# Nanobody mutations against ribosomal protein eL31

The target was large ribosomal subunit protein eL31 from unclassified Candidatus Heimdallarchaeota.

Target sequence: MSEDIKDLDSEIIDQRTVTISFSKPVYGDNVPRRKRTPHALKYLKNIIQRHWDVDNVIIDPEVNRAIWKRGIQYPPRKITVKIIKSEEDSVEVFLAD

Starting nanobody, numbered sequentially along its chain: QVQLVETGGGSVQAGDSLTLSCAASERSFRVYVTGWYRQVPGKEREPVAALRALLGRENYADSVEGRFTISRDNAKNTMYLRMSSLKPEDTAVYYCAAILFYRGEPARRYWGQGTQVTVSS

Folding the sequences together gives this model.
């Protein structure tokens, strides 16, 4: 793909569907209610960065929209996402529920 | 499952422009990568252009860089290949392709049926 774009599907290094809980890190910790939804997004990015060992986590707007659906105080308690890695230092995150 | 349908092929003269379209039959999937390939009879299918849907990154074969542009209209769920400064060497069957996934399923590659582009000198 990178040199002559030979075959699109040969560039996927890893793909996984995971469910990430916000119950403890967002609702269980001392996170101010008015910061919950931004914190949930930050937590999502951080946990994916750590587990996939990447610097860049690109969140599909649909995932952002799902987390913000009930406003700043009430993110979902969990979210199921599909994570696709096709480059060494980045992953892309899609809604998979 | 989704079907990809190419349109916009035809016969043109060298130096002309032509825009190919690739429409999906439904929208229940998420697109990871979209692209165009081409094939001359008797030769292997070769990649022409690719677009990373979320990143927006475009990649082109050396033979078409600067002349072809890949793009996507998310509202219409349609991908395009704008071809300018066409040469007789660009004559081929053009295929759209996508790596996409339905919820809960692995990402897979899907192909269109192809559309003929013929460039006369």
């Amino acid at each position: 793909m990178s040199e002559d774009i030979k075959d699109l599907d040969s560039e996927i290094i890893d793909q996984r569907t995971v469910t990430i809980s916000f119950s403890k890190p967002v609702y269980g910790d001392n996170v101010p209610r008015r910061k919950r939804t931004p914190h949930a997004l930050k937590y999502l990015k951080n946990i994916i960065q750590r587990h996939w060992d990447v610097d860049n986590v690109i969140i599909d707007p649909e995932v952002n929209r799902a987390i913000w659906k009930r406003g700043i105080q009430y993110p979902p308690r969990k979210i199921t996402v599909k994570i696709i890695k096709s480059e060494e230092d980045s992953v892309e995150v899609f809604l998979a529920d | 499952q989704v079907q990809l349908v190419e349109t916009g092929g035809g016969s043109v003269q060298a130096g002309d422009s032509l825009t190919l379209s690739c429409a999906a039959s439904e929208r229940s999937f998420r697109v990871y990568v979209t692209g165009w390939y081409r094939q001359v009879p008797g030769k292997e299918r070769e990649p022409v252009a690719a677009l990373r849907a979320l990143l927006g990154r475009e990649n082109y074969a050396d033979s078409v860089e600067g002349r072809f542009t890949i793009s996507r209209d998310n509202a219409k769920n349609t991908m395009y290949l704008r071809m300018s400064s066409l040469k007789p060497e660009d004559t081929a069957v053009y295929y759209c392709a996508a790596i996409l996934f339905y919820r809960g399923e692995p990402a897979r590659r899907y192909w269109g049926q192809g559309t003929q582009v013929t460039v006369s000198s």

All structures here were modeled, and every effect on binding is a prediction rather than a measurement.

## 1. F101G

Predicted affinity was far lower with F101G in the binder's CDR3. The phenylalanine had rested against target K82, I84 and F94, whereas the glycine variant could not be placed reliably on the target. Glycine has no side chain to cover this largely nonpolar strand surface and also loosens the loop, either of which could account for the loss.

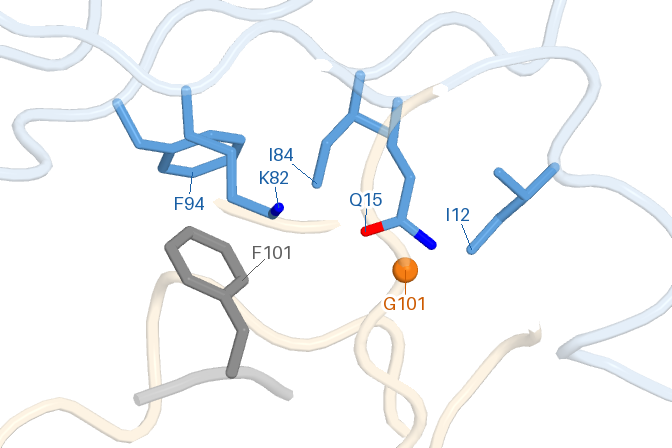
F101G laid onto the parent pose near target I12, Q15, K82, I84 and F94, with the old side chain gray, the new one orange and target residues blue. Dashes in these pictures mark polar contacts in a single prediction; a bond that most other predictions lack is treated as absent in the text.

## 2. R57L

The CDR2 mutation R57L was predicted to impair binding. Binder R57 had formed a salt bridge with target E87, and the variant's binding position was uncertain. Leucine cannot pair with a carboxylate, so the lost charge probably mattered.

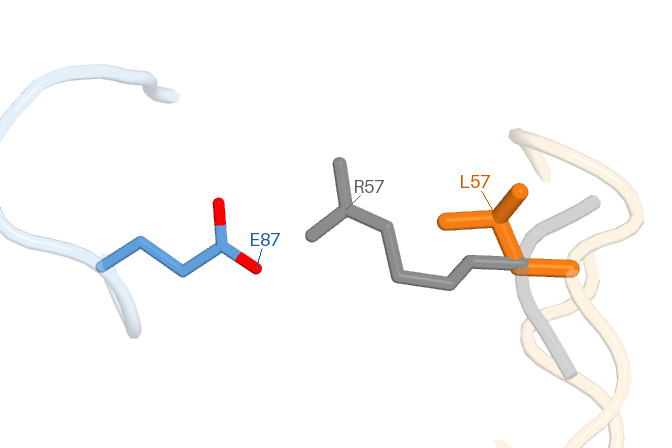
R57L beside target E87.

## 3. A107Q

With A107Q in CDR3, the design ranked far lower. Binder A107 had hydrogen-bonded to target Q15 through its backbone, and no dependable complex emerged for the variant. Glutamine has the same backbone groups, so its larger side chain may have prevented the close approach that this bond requires.

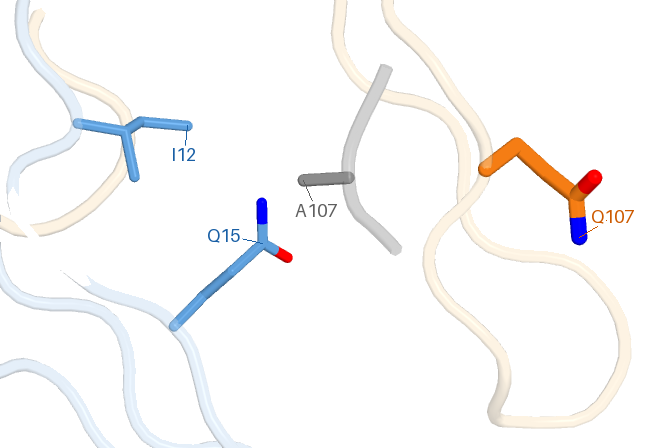
A107Q laid onto the parent pose near target I12 and Q15.

## 4. R30T

R30T in CDR1 was predicted to improve binding. The binder gave up a salt bridge to target E62, and the threonine lay against target F94 instead. A compact side chain on this aromatic ring may have been worth more than an ion pair made by a long, flexible arginine. This design became the parent sequence.

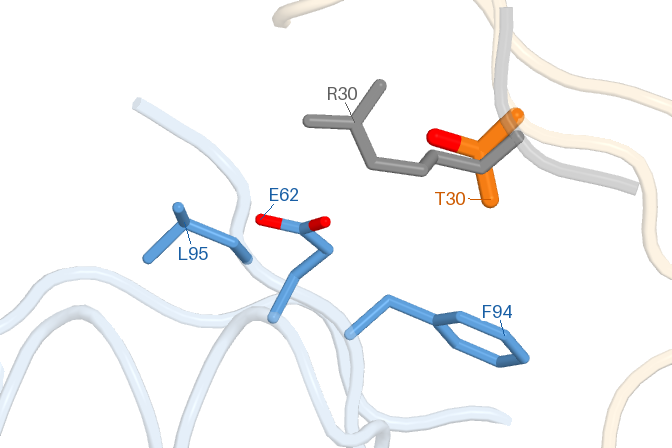
R30T with target E62, F94 and L95.

## 5. L55H

The design carrying L55H in CDR2 was expected to be a weaker binder than the parent sequence. Histidine kept the leucine's contacts with target I58 and E92 and added a hydrogen bond to E92, while binder Y32 lost its own bond to that glutamate. A polar ring may be a poorer partner for I58 than an aliphatic side chain.

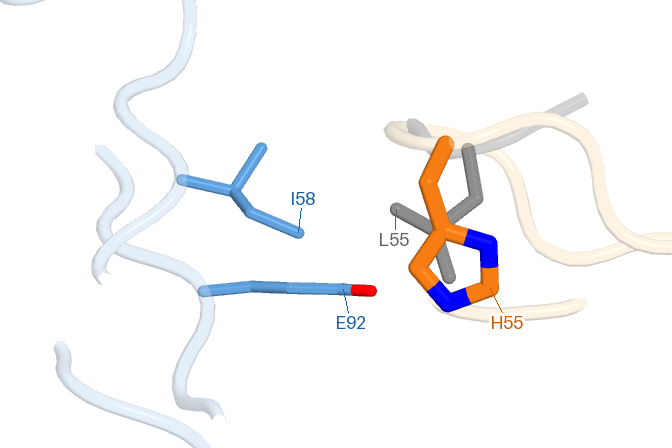
L55H with target I58 and E92.

## 6. L54W

L54W, also in CDR2, ranked far lower. The leucine had sat against target I58, D60, E92 and F94. Tryptophan additionally reached I59 and P61 and hydrogen-bonded to D60, but both it and binder L55 lost contact with E92. The bulky ring probably disturbed the loop's fit more than its new contacts could repay.

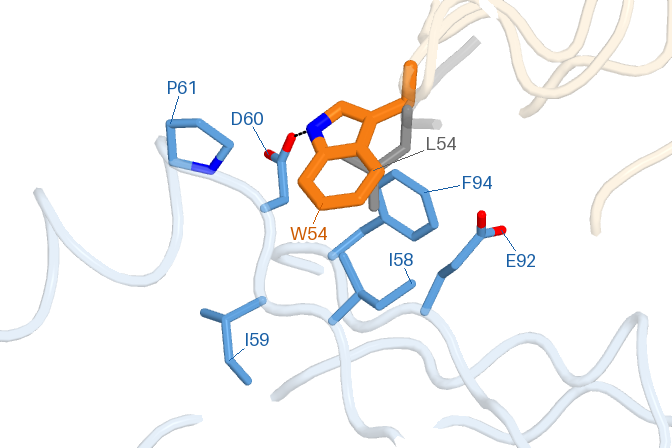
L54W among target I58, I59, D60, P61, E92 and F94.

## 7. L54V

Predicted affinity was lower for L54V. Valine still touched target D60 and F94 but no longer met I58 or E92, and a new contact between binder Y37 and target D9 did not compensate. The shorter side chain apparently left the site underfilled.

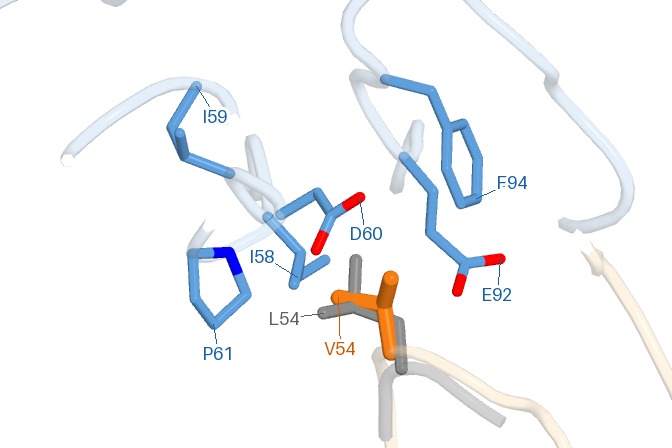
L54V among target I58, I59, D60, P61, E92 and F94.

## 8. L54E

L54E was predicted to impair binding severely. Glutamate contacted target D60, P61 and F94, lost I58 and E92, and brought its negative charge close to that of D60. Repulsion probably added to the poorer packing. With larger, smaller and acidic replacements all ranking lower, leucine appeared well matched to this site.

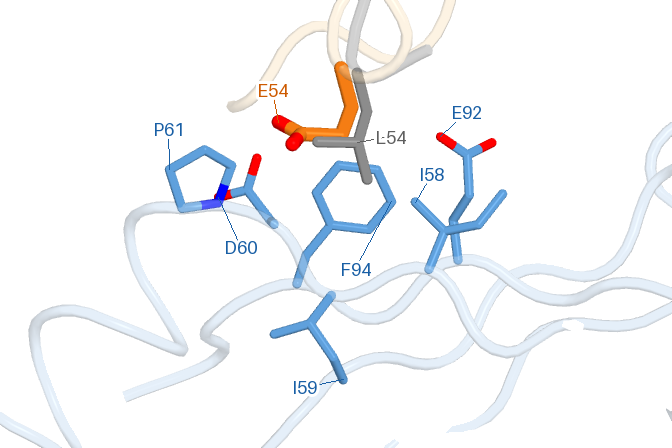
L54E among target I58, I59, D60, P61, E92 and F94.

## 9. L55I

The L55I design ranked higher and became the parent sequence. Isoleucine retained the contact with target I58 but dropped the one with E92. Binder Y32 lost its hydrogen bond to E92, as it had with L55H, so that loss did not decide the outcome. A branched aliphatic side chain may simply suit I58 better, although no added contact explained the gain.

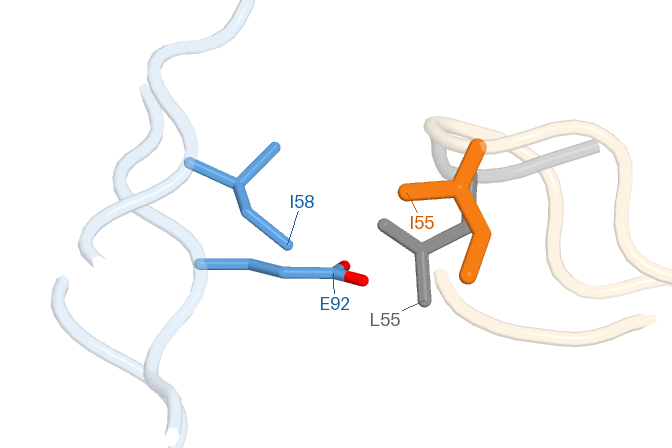
L55I with target I58 and E92.

## 10. T34I

T34I in CDR1 left predicted affinity essentially unchanged. The threonine had only grazed target L8, and isoleucine made no consistent target contact. A hydrogen bond appeared between binder N59 and target D7 without evident benefit. Position 34 seemed to contribute little directly, and threonine was retained.

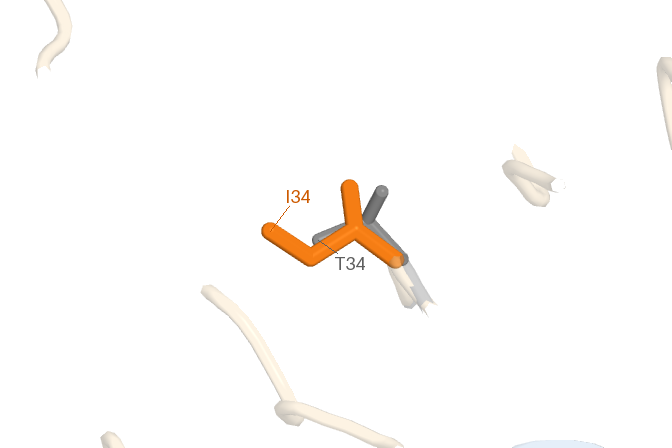
T34I, with no target residue close enough to be drawn.

## 11. P106R

With P106R in CDR3, the design ranked about level with the parent sequence. Proline had made only marginal contact with target Q15 and K82. Arginine lay against Q15 but formed no salt bridge, and the added contact apparently brought no net gain. The mutation was not kept.

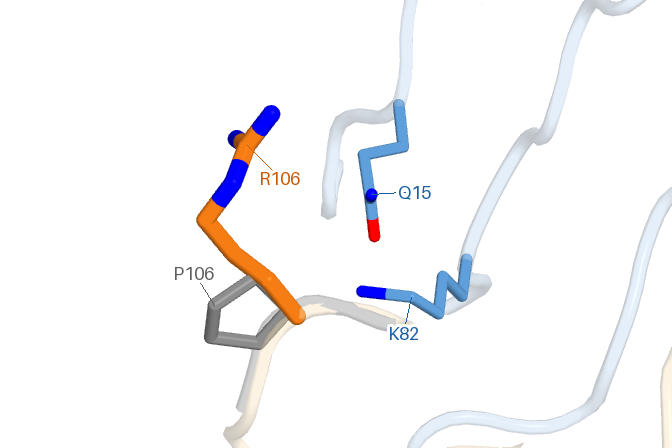
P106R near target Q15 and K82.

## 12. R103F

The CDR3 mutation R103F was predicted to have little effect on binding. In the parent sequence, R103 touched target D97 and hydrogen-bonded to its backbone. Phenylalanine traded that bond for contact with A96 while still touching D97. The end of the target chain appeared to accept either chemistry, and arginine stayed.

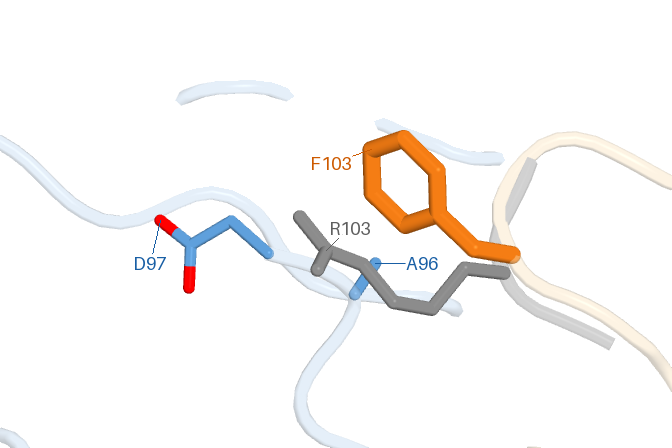
R103F beside target A96 and D97.

## 13. Y102R

Y102R in CDR3 was expected to give a stronger binder and was carried into the parent sequence. Neither residue at this position contacted the target consistently. Elsewhere, binder Y32 and V33 gained contact with target E11, and Y32 exchanged its hydrogen bond to S86 for one to the E11 backbone. The benefit was presumably indirect, arising from loop shape or from added positive charge near an acidic target surface.

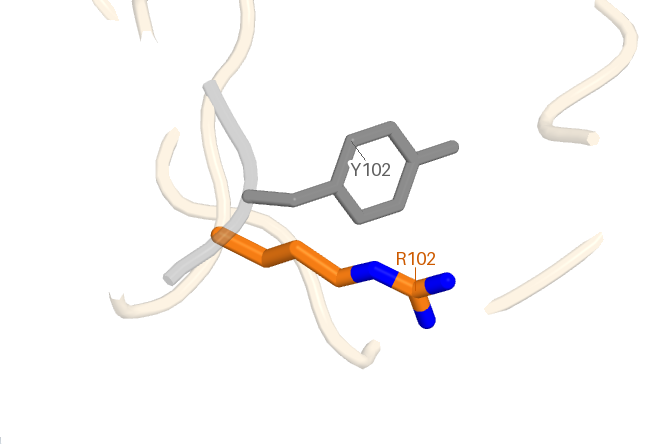
Y102R, with no target residue near enough to appear.

## 14. R109F

Predicted affinity fell with R109F in CDR3. The arginine had formed salt bridges with target D7 and D9, whereas phenylalanine lay against L8 and the binder shifted. Framework residues Y37 and P47 gained contacts with target I5 and M1, respectively, while binder Y32 lost E11 and I12. The charge pairing probably helped hold the binder in register with the target's acidic N-terminal segment.

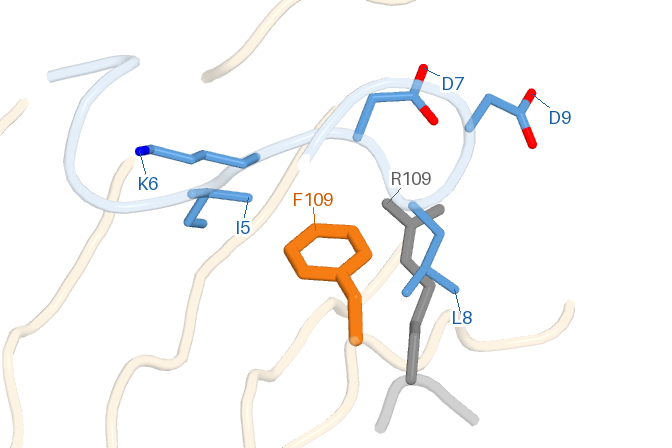
R109F alongside target I5, K6, D7, L8 and D9.

## 15. R52H

R52H in CDR2 ranked lower than the parent sequence. The arginine had formed salt bridges with target E11, E87 and E92 and a hydrogen bond with S86. Histidine made only a hydrogen bond to E92. Being shorter and mostly uncharged at neutral pH, it was probably unable to span this acidic cluster.

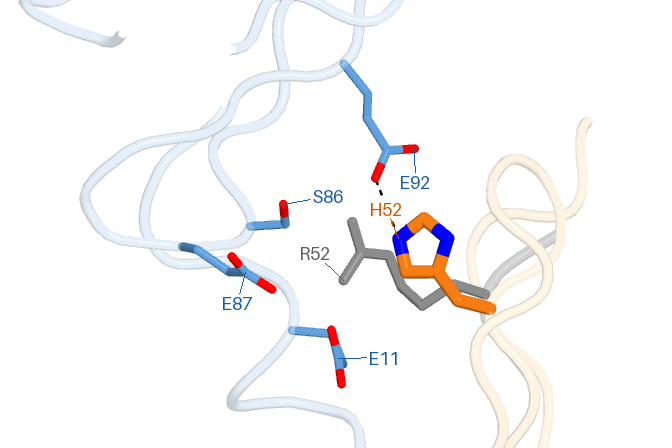
R52H with target E11, S86, E87 and E92.

## 16. Y32V

The design with Y32V in CDR1 was expected to bind about as well as the parent sequence. Valine kept the contacts with target I84 and F94 but lost E11, I12 and E92. Binder Y37 moved its hydrogen bonding from target D7 and L8 to D9, binder A50 gained target I5, and binder V33 lost target E11. The retained nonpolar contacts may have been the important ones, or the rearrangement may have offset the losses. Tyrosine was kept.

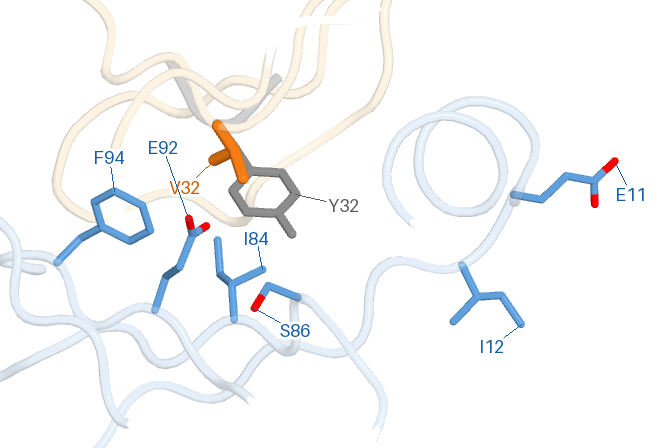
Y32V among target E11, I12, I84, S86, E92 and F94.

## 17. P106I

P106I in CDR3 was predicted to impair binding sharply. Isoleucine contacted target Q15, which proline had only brushed. Binder Y32 left target E11 for S86, and binder Y37 switched a hydrogen bond from target D7 to D9. Because arginine had been tolerated here in an earlier parent sequence, losing proline was unlikely to be the whole cause. Isoleucine's branching next to the backbone may have strained the loop, but the contacts did not explain so large a drop.

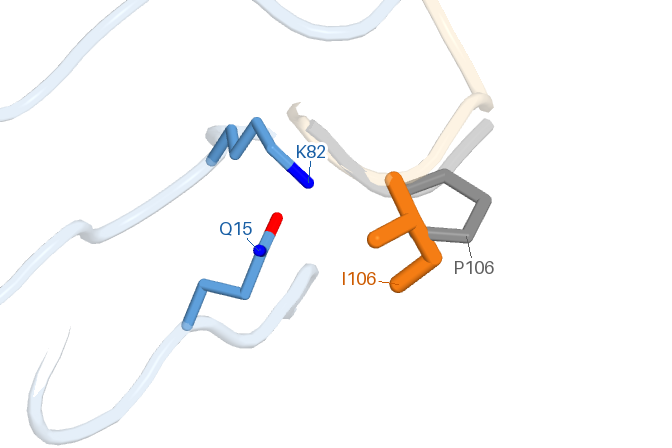
P106I near target Q15 and K82.

## 18. N59F

Predicted affinity was far lower with N59F in CDR2. Phenylalanine kept the asparagine's contact with target I5 and added D4. Meanwhile, binder Y32 and V33 lost target E11, and Y32 bonded to S86 again. The ring may have displaced the target's N-terminal segment, although losing E11 had been tolerated with Y32V and was probably not a sufficient cause.

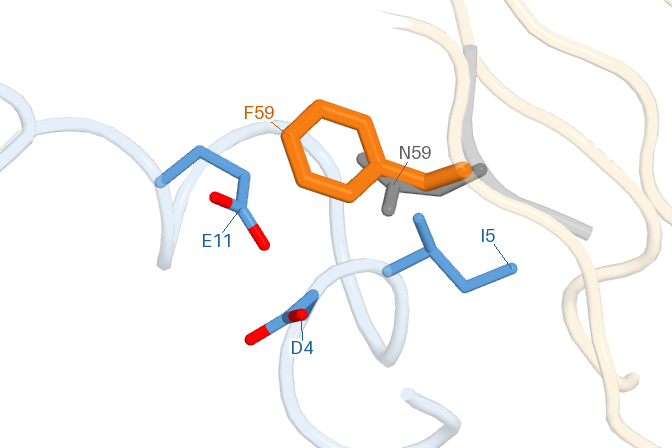
N59F with target D4, I5 and E11.

## Final design and interface preferences

The best design combined R30T, L55I and Y102R. It ranked far higher than the starting nanobody, and its interface was predicted with confidence.

Final sequence: QVQLVETGGGSVQAGDSLTLSCAASERSFTVYVTGWYRQVPGKEREPVAALRALIGRENYADSVEGRFTISRDNAKNTMYLRMSSLKPEDTAVYYCAAILFRRGEPARRYWGQGTQVTVSS

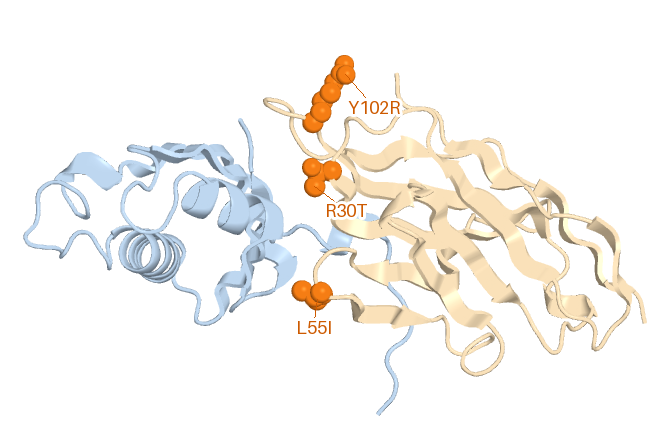
The final complex, with the target pale blue, the binder pale orange and side chains that differ from the start as orange spheres.

The predictions favored well-fitted nonpolar contacts on the target's strands. Binder F101 covered target K82, I84 and F94, L54 lay between I58 and F94, I55 met I58, and the compact T30 touched F94. Position 32 accepted either tyrosine or valine against I84 and F94.

Around this surface, the predictions favored arginine facing acidic residues: binder R52 at target E11, E87 and E92, R57 at E87, and R109 at D7 and D9. R102 helped without consistent contact. Not every salt bridge was worth keeping, as R30T showed. Binder V33, Y37, P47 and I99 also contacted target I5 or L8, but their contributions were not tested.

The models argued against removing the ring at binder position 101, resizing L54 or making it acidic, and replacing R52, R57 or R109 with neutral residues. They also disfavored histidine at 55, phenylalanine at 59, isoleucine at 106 and glutamine at 107, where alanine appeared to allow a close backbone approach to target Q15. Against this target, the predictions favored side chains matched in size and charge over those that merely reached more surface.